The target was the ribosomal silencing factor RsfS from Oenococcus.

Target sequence: MESKELLEKIVQIADGKKAENLIALDIRDLSIISDYFLIASADTGRQVQAIAEEIIDQLHKKGISVSHVEGLGEDDWVLLDYGDVVVHLFTTEKRDYYKLEHLWSEAKTVDLSDWITAEF

Starting nanobody, numbered sequentially like the target: QVQLVESGGGLVQPGGSLRLSCAASGFTFSSAYMTWVRQAPGKGPEWIAVIDTGGNTARTDSTKGRFTISRDNAKNTLYLQMTSLKPEDTALYYCAKLRSRWSFIRLDYRGPGTQVTVSS

Predicted complex (target, then binder):
Amino acid sequence: MESKELLEKIVQIADGKKAENLIALDIRDLSIISDYFLIASADTGRQVQAIAEEIIDQLHKKGISVSHVEGLGEDDWVLLDYGDVVVHLFTTEKRDYYKLEHLWSEAKTVDLSDWITAEF
Amino acid sequence: QVQLVESGGGLVQPGGSLRLSCAASGFTFSSAYMTWVRQAPGKGPEWIAVIDTGGNTARTDSTKGRFTISRDNAKNTLYLQMTSLKPEDTALYYCAKLRSRWSFIRLDYRGPGTQVTVSS
Repeated sequence: MESKELLEKIVQIADGKKAENLIALDIRDLSIISDYFLIASADTGRQVQAIAEEIIDQLHKKGISVSHVEGLGEDDWVLLDYGDVVVHLFTTEKRDYYKLEHLWSEAKTVDLSDWITAEF
Repeated sequence: QVQLVESGGGLVQPGGSLRLSCAASGFTFSSAYMTWVRQAPGKGPEWIAVIDTGGNTARTDSTKGRFTISRDNAKNTLYLQMTSLKPEDTALYYCAKLRSRWSFIRLDYRGPGTQVTVSS
């Protein structure tokens, strides 16, 4: 599966599970071996966990297994590593505190508008 | 067993340069993703740069390209070259080994840090 097609599936699942402020970074040009980082947030740790679990479950049903997971089960930050696509899910508070997406500020963003519902 | 020891900090005037070093032991340095993080009093940690096993890097835009991460696998040493230093760069700088290749936030192994103070 192409890495952008994988990104699209993950974005659609996260959006359907009400992830907020989805940002996808195209990191192929920045000396790092993954293709895309997806960053999203939710209001509570429980919501973050639910989004992460939905991504894992829906992709597993499509035969796509996560390579590495951190923070699942209790945390306000979850990492899902799918190899070419890496997903970071935060509570809004922790996203604002860590500002992790600034580490890749030179990356181009991916236009997600065709993959998500209106942001209301 | 994992040990990281930073050096090269100190007091420097605005516009100056420093090279920070991080001596690593207790793990296979060449197989680890490494990062520099800084933290100023009263602020959250800030990710400065990350370097993968092949020498590919990403860095924060907050330093405006003035800081360069590098590694010497033969010497088990990580570096941060800092130029055109400004007072806002004053912070404790520490190196860290990433727990897994994309776990930027979960830093189980870090050094005690070296203080950088930029003042006239």

All structures and effects on binding described here were predicted by computer rather than measured.

Trial 1 made Y33F, N56S and I105G, in the binder's CDR1, CDR2 and CDR3 loops respectively, and predicted affinity increased. Phe33 settled against target Ile33, which tyrosine had only grazed, while position 56 stayed peripheral. Gly105 gave up isoleucine's packing against target Trp77, Phe90 and Tyr98, but binder Trp47 now reached target Trp77 and Leu100, and binder Asp52 hydrogen-bonded to target Ser31. These gains may have outweighed the loss. The design with all three substitutions became the parent, the best so far and the basis for further trials.

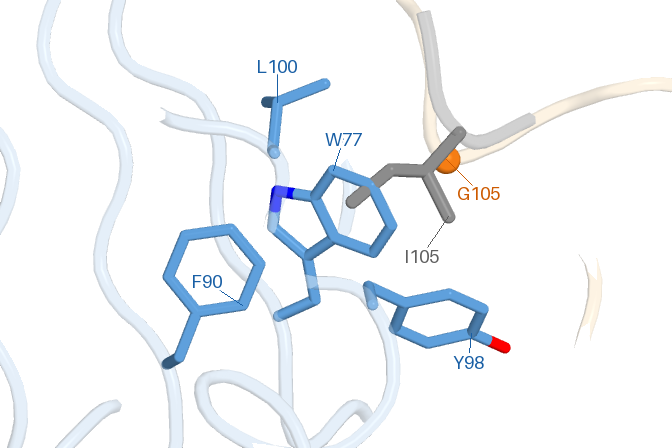
I105G is shown with the old side chain gray, the new residue orange, and target Trp77, Phe90, Tyr98 and Leu100 blue. In every panel, a dashed line is a polar contact in that particular model; the text goes by what most predictions agree on, which may be fewer bonds.

Trial 2 paired R59P in CDR2 with W102M in CDR3, and predicted affinity fell sharply, with no reliable placement of the binder. Arg59 had formed a backbone hydrogen bond with target Leu103 and a salt bridge with Glu106. Trp102 had nestled among target Ile27, Phe37, Val86 and Trp104 and hydrogen-bonded to Ser34. Proline lacks a backbone NH and methionine a broad ring, so either could have been responsible.

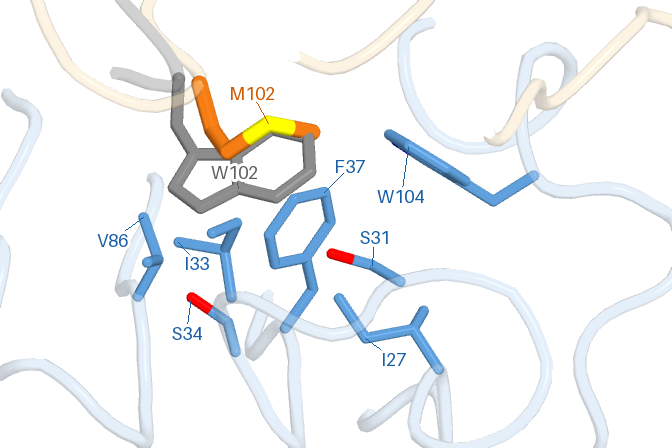
W102M is shown with target Ile27, Ser34, Phe37, Val86 and Trp104.

In trial 3, A58R in CDR2 and W102Y gave a design predicted to bind far more weakly. Again no dependable complex emerged. Ala58 had rested against target Trp104, where arginine may have been too bulky, and tyrosine may have filled the pocket of binder Trp102 incompletely.

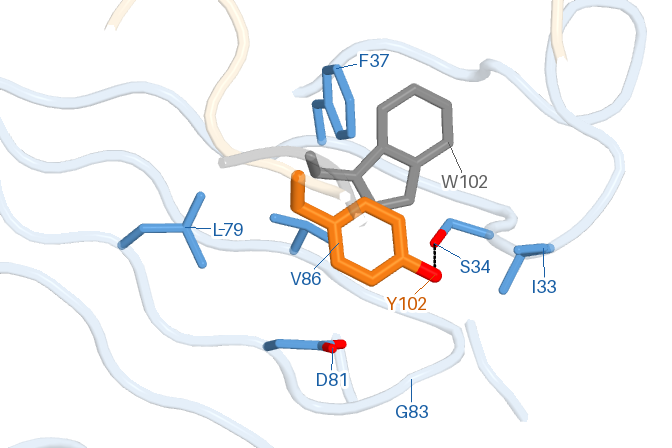
W102Y appears beside target Ile33, Ser34, Phe37 and Val86.

Trial 4 altered CDR3 with S100M, W102R and S103H, greatly decreasing predicted affinity. The binder shifted, and Arg102 lay against target Trp77, away from the largely nonpolar pocket, which probably suited its charge poorly. Met100 exchanged a hydrogen bond to target His68 for contact with Leu79, and His103 lost serine's bond to target Glu70.

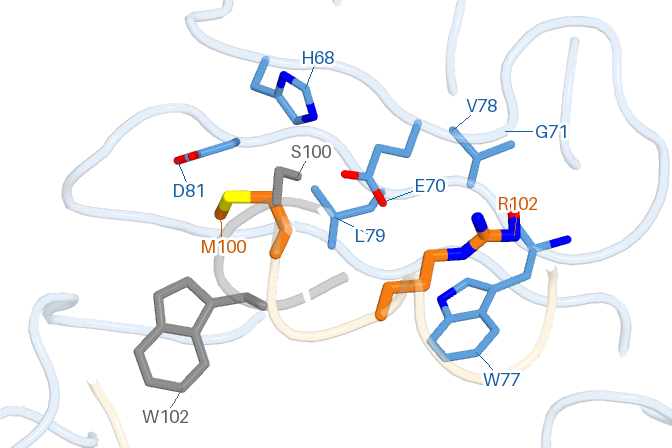
W102R and S100M are shown near target His68, Trp77 and Leu79, with the old binder overlaid on the new pose.

With R101Y and F104L in CDR3, the design of trial 5 was predicted to bind more weakly. Arg101 had formed a salt bridge with target Asp81 and hydrogen bonds to Ser34 and the Gly83 backbone. Tyrosine bonded to target Ser31 instead but could not replace the charge. Leu104 kept contact with target Leu100 and Trp104 but, unlike the larger phenylalanine, missed Trp77 and Leu103.

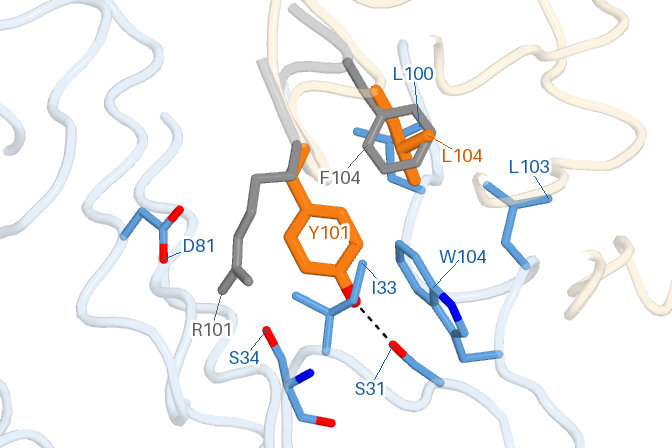
R101Y and F104L appear with target Ser31, Asp81, Leu100 and Trp104.

Trial 6 combined R101V with S103N, and predicted affinity decreased. Asn103 preserved the hydrogen bond to target Glu70 and added packing against Leu79. The short, neutral Val101 only brushed target Asp81, making the loss of arginine's polar contacts the likelier cause.

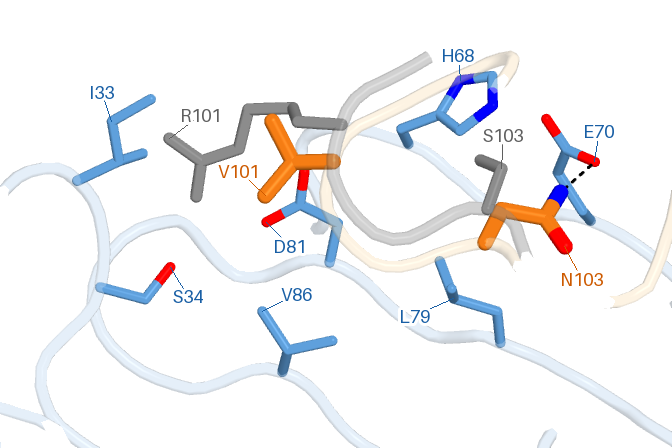
R101V and S103N are shown with target Glu70, Leu79 and Asp81.

Trial 7 introduced S56H and, in CDR3, R106H, leaving predicted affinity about the same. His56 lay against target Leu30, Ser31 and Ile32, and His106 against target Glu70, where the old residues had made only glancing contact. The added contact brought no evident benefit, and the parent was retained.

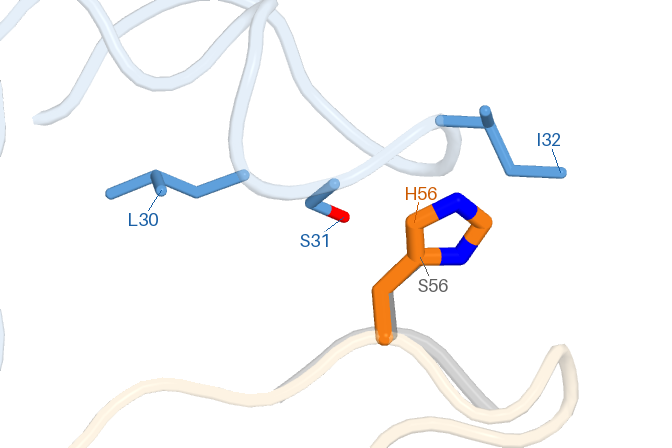
S56H appears beside target Leu30, Ser31 and Ile32.

After S56D and G105D in trial 8, predicted affinity was essentially unchanged. Asp56 gained a hydrogen bond to the backbone of target Ile32. Asp105 met target Trp77 but brought negative charge close to Glu70 and Asp75, so repulsion may have offset the new contacts. Neither substitution was kept.

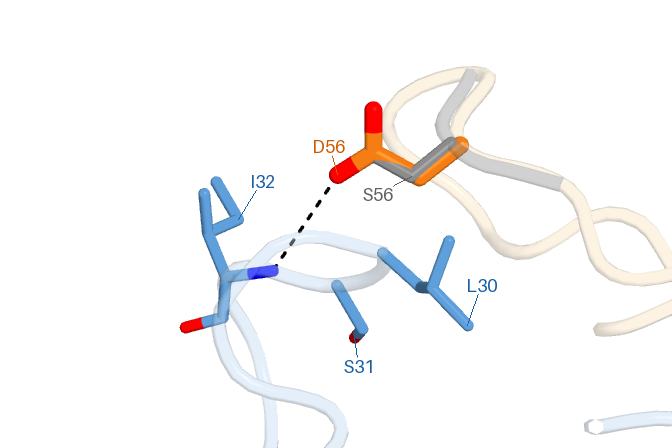
S56D is shown with target Leu30, Ser31 and Ile32.

Trial 9 made F33Y, W102Y and G105I, and the design was predicted to bind more weakly. Tyr33 still touched target Ile33. Ile105 regained target Trp77, Phe90 and Tyr98, while the contacts that binder Trp47 and Asp52 had gained in trial 1 disappeared. Tyr102 occupied the pocket but lost target Ile27 and Ser34, suggesting that the smaller ring only partly replaced tryptophan.

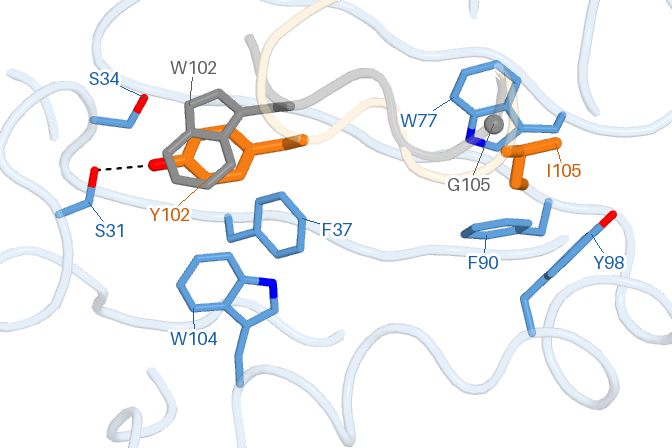
W102Y and G105I appear with target Ser34, Phe37, Trp77, Phe90 and Tyr98.

In trial 10, D52N in CDR2, R101Y and R106K together decreased predicted affinity. Asn52 bonded to the backbone of target Leu30 in place of Ser31, and Lys106 found no lasting partner. Tyr101 stayed against target Ile33 but lacked the salt bridge to Asp81, again suggesting a role for that charge pair.

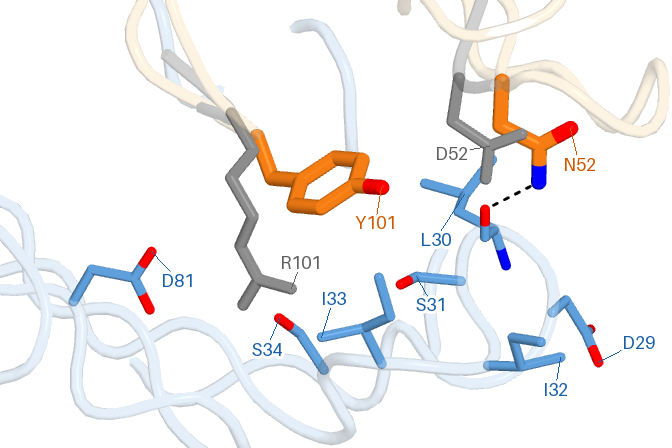
R101Y and D52N are shown with target Leu30, Ser31, Ile33 and Asp81.

Trial 11 placed L98S and S103Y in CDR3, and the design was predicted to bind far more tightly. Ser103 had simply hydrogen-bonded to target Glu70, whereas Tyr103 laid its ring against target Glu70, Trp77 and Leu79 and bonded to the Trp77 backbone. This combination of packing and a polar anchor probably explained the gain. Binder position 98 had no stable contact before or after, although it might have influenced loop shape. Elsewhere, binder Val50 reached target Trp104, and binder Ser56 bonded to the backbone of target Leu30. This design became the parent.

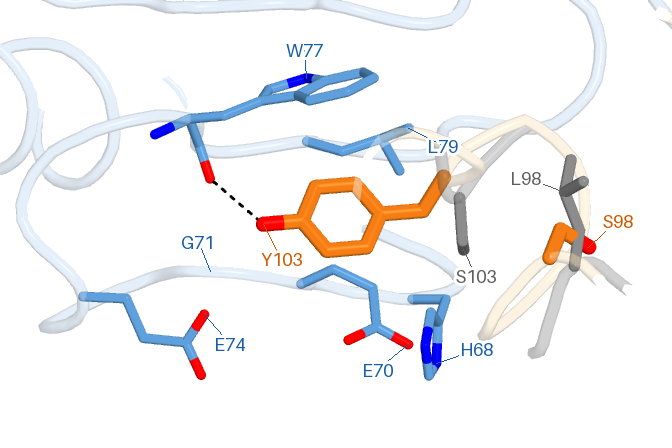
S103Y and L98S appear with target Glu70, Trp77 and Leu79.

Trial 12 joined T53I in CDR2 to Y103S, and predicted affinity decreased steeply. Ile53 made fuller contact with target Ile33, but Ser103 surrendered target Trp77 and Leu79, leaving a hydrogen bond to Glu70. Because binder Ser98 was still present, the result supported tyrosine as the source of the preceding gain.

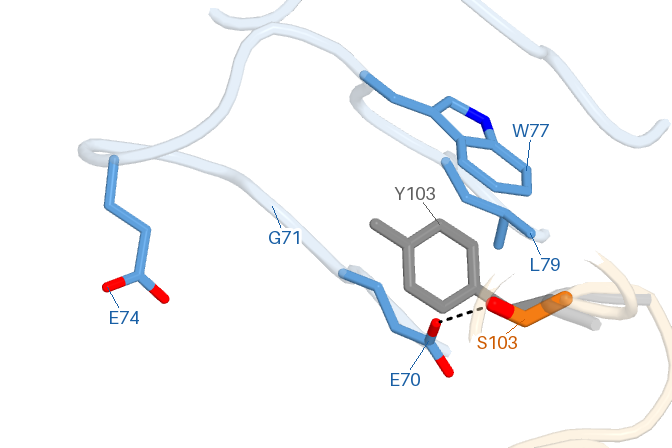
Y103S is shown beside target Glu70, Trp77 and Leu79.

The CDR3 substitutions R99G and G105N in trial 13 caused a large decrease in predicted affinity. Arg99 had formed salt bridges with target Glu70 and Glu74, which glycine could not retain. Asn105 gained contact with target Trp77 and a hydrogen bond to Tyr98, apparently too little to make up for the lost charge and a possibly looser loop.

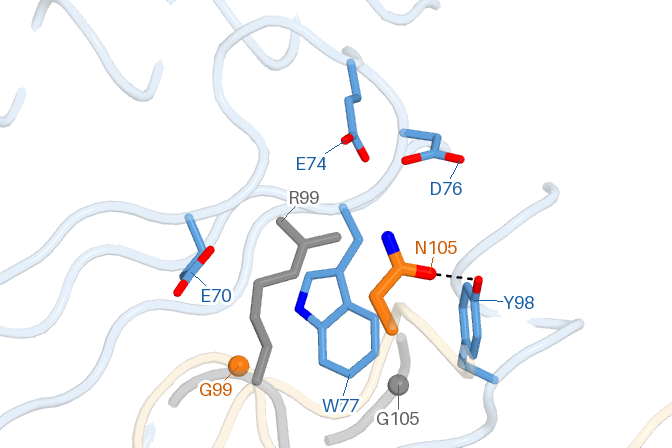
G105N and R99G appear with target Glu70, Glu74, Trp77 and Tyr98.

Trial 14 made S56N and Y103R, and the design was predicted to bind more weakly. Asn56 lost the hydrogen bond to target Leu30. Arg103 reproduced tyrosine's contacts and added salt bridges to target Glu70 and Asp75, but binder Arg99 lost its own bridge to Glu70, and binder Asp52 parted from target Ser31 and Ile33. Competition between the arginines, or loosening of CDR2, may have outweighed the new pairing.

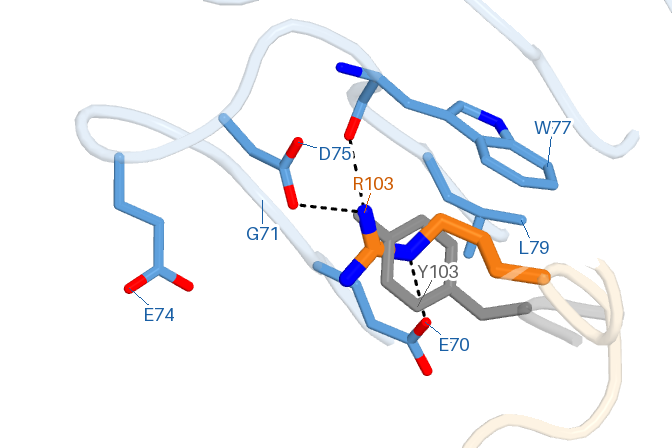
Y103R is shown with target Glu70, Asp75, Trp77 and Leu79.

In trial 15, V50W in CDR2 and F104W lowered predicted affinity greatly. Trp50 kept valine's contact with target Trp104, and the binder's new Trp104 retained target Leu100 and Leu103 while adding Trp77. These local contacts did not explain the decrease. The extra bulk may have displaced CDR2, since binder Asp52 and Ser56 lost their hydrogen bonds.

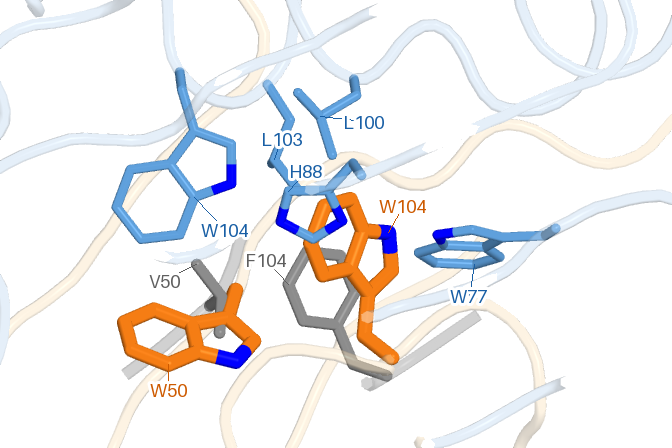
F104W and V50W appear with target Trp77, Leu100, Leu103 and Trp104.

Trial 16 combined S100G, Y103S and F104Y, giving a design predicted to bind much more weakly. Gly100 lacked the hydroxyl for serine's bonds to target His68 and Glu70, and Ser103 no longer covered target Trp77 and Leu79. Tyr104 touched target Trp104 instead of Leu100 and Leu103. Each substitution removed something, so their shares could not be separated.

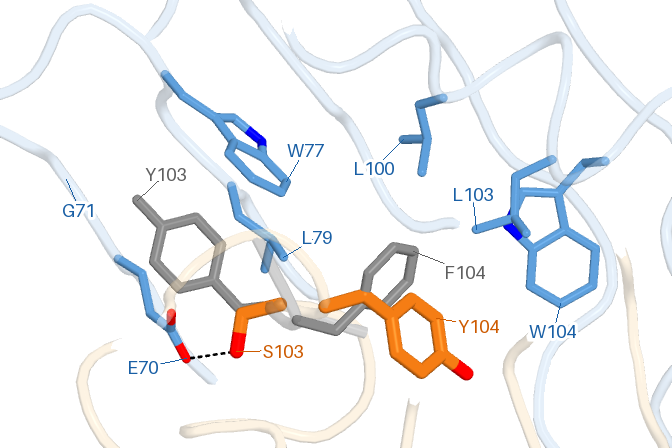
Y103S and F104Y are shown with target Trp77, Leu79, Leu100, Leu103 and Trp104.

With T53Q and R101F in trial 17, predicted affinity decreased sharply. Neither new residue held a steady contact. Thr53 had only skimmed target Ile33, whereas Arg101 had engaged target Ser34, Asp81 and Gly83, so replacing that charged hydrogen-bond donor with a nonpolar ring probably cost more.

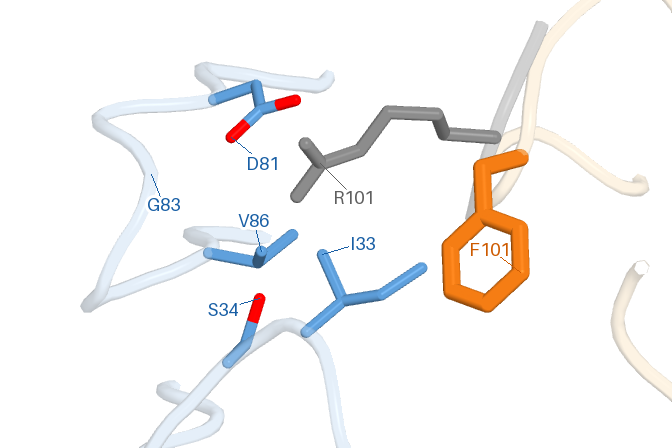
R101F appears beside target Ser34, Asp81 and Gly83.

Trial 18 introduced R99T and R101S, and the design was predicted to bind far more weakly. The salt bridges from these positions to target Glu70, Glu74 and Asp81 vanished. Small polar side chains apparently could not stand in for arginine's reach and charge.

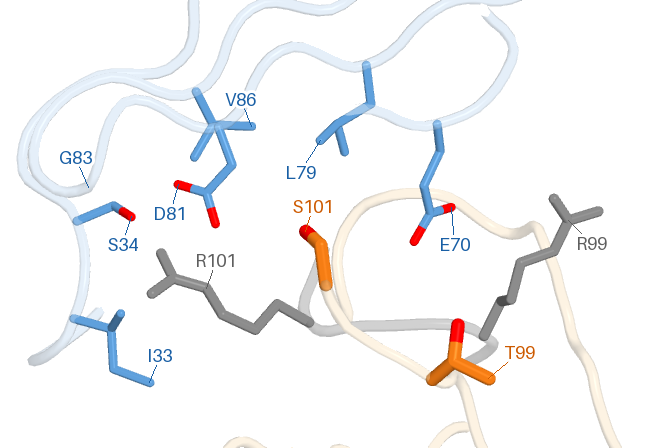
R101S and R99T are shown with target Ser34, Glu70 and Asp81.

Trial 19 made A58V, Y103S and G105I, and predicted affinity decreased greatly. Val58 added contact with target Leu30, and Ile105 spread over target Glu70, Trp77, Val78 and Leu79, much of the surface that binder Tyr103 had covered. Nonpolar bulk from a nearby position seemed a poor replacement for the ring and its hydrogen bond to the target backbone.

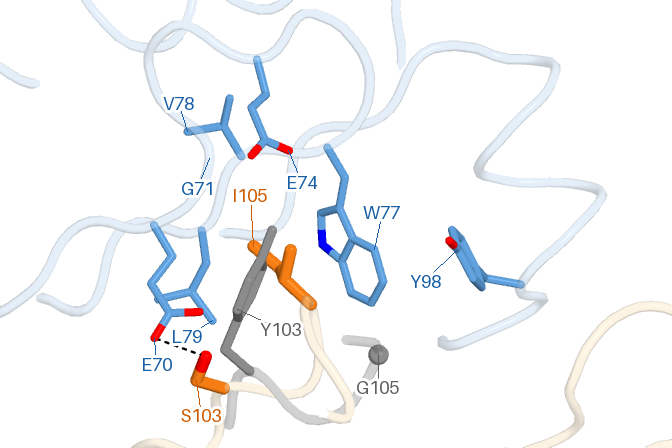
Y103S and G105I appear with target Glu70, Trp77, Val78 and Leu79.

The best design overall was that of trial 11. It carried Y33F, N56S, L98S, S103Y and I105G, and was predicted to bind far more tightly than the starting nanobody.

Final sequence: QVQLVESGGGLVQPGGSLRLSCAASGFTFSSAFMTWVRQAPGKGPEWIAVIDTGGSTARTDSTKGRFTISRDNAKNTLYLQMTSLKPEDTALYYCAKSRSRWYFGRLDYRGPGTQVTVSS

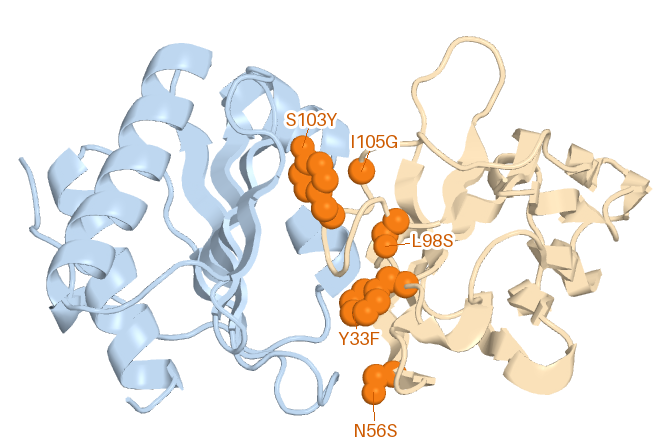
The final complex is shown with the target pale blue, the binder pale orange, and side chains that differ from the start as orange spheres.

The predictions favored an interface carried by CDR3, although substitutions always came in groups and individual roles remained inferences. They favored arginine at binder positions 99 and 101, facing target Glu70, Glu74 and Asp81, with Ser100 between them bonding to target His68 and Glu70. Aromatic residues followed: binder Trp102 in the pocket around target Phe37 and Val86, binder Tyr103 across target Trp77 and Leu79, and binder Phe104 against target Leu100 and Leu103. Support came from binder Phe33 against target Ile33, a small Gly105, and CDR2 hydrogen bonds from Asp52, Ser56 and the Arg59 backbone. The predictions argued against removing the charges at binder positions 99 and 101, replacing the rings at 102 to 104, or enlarging 50 and 104 together, and extra contact at positions 56 and 106 offered no clear advantage.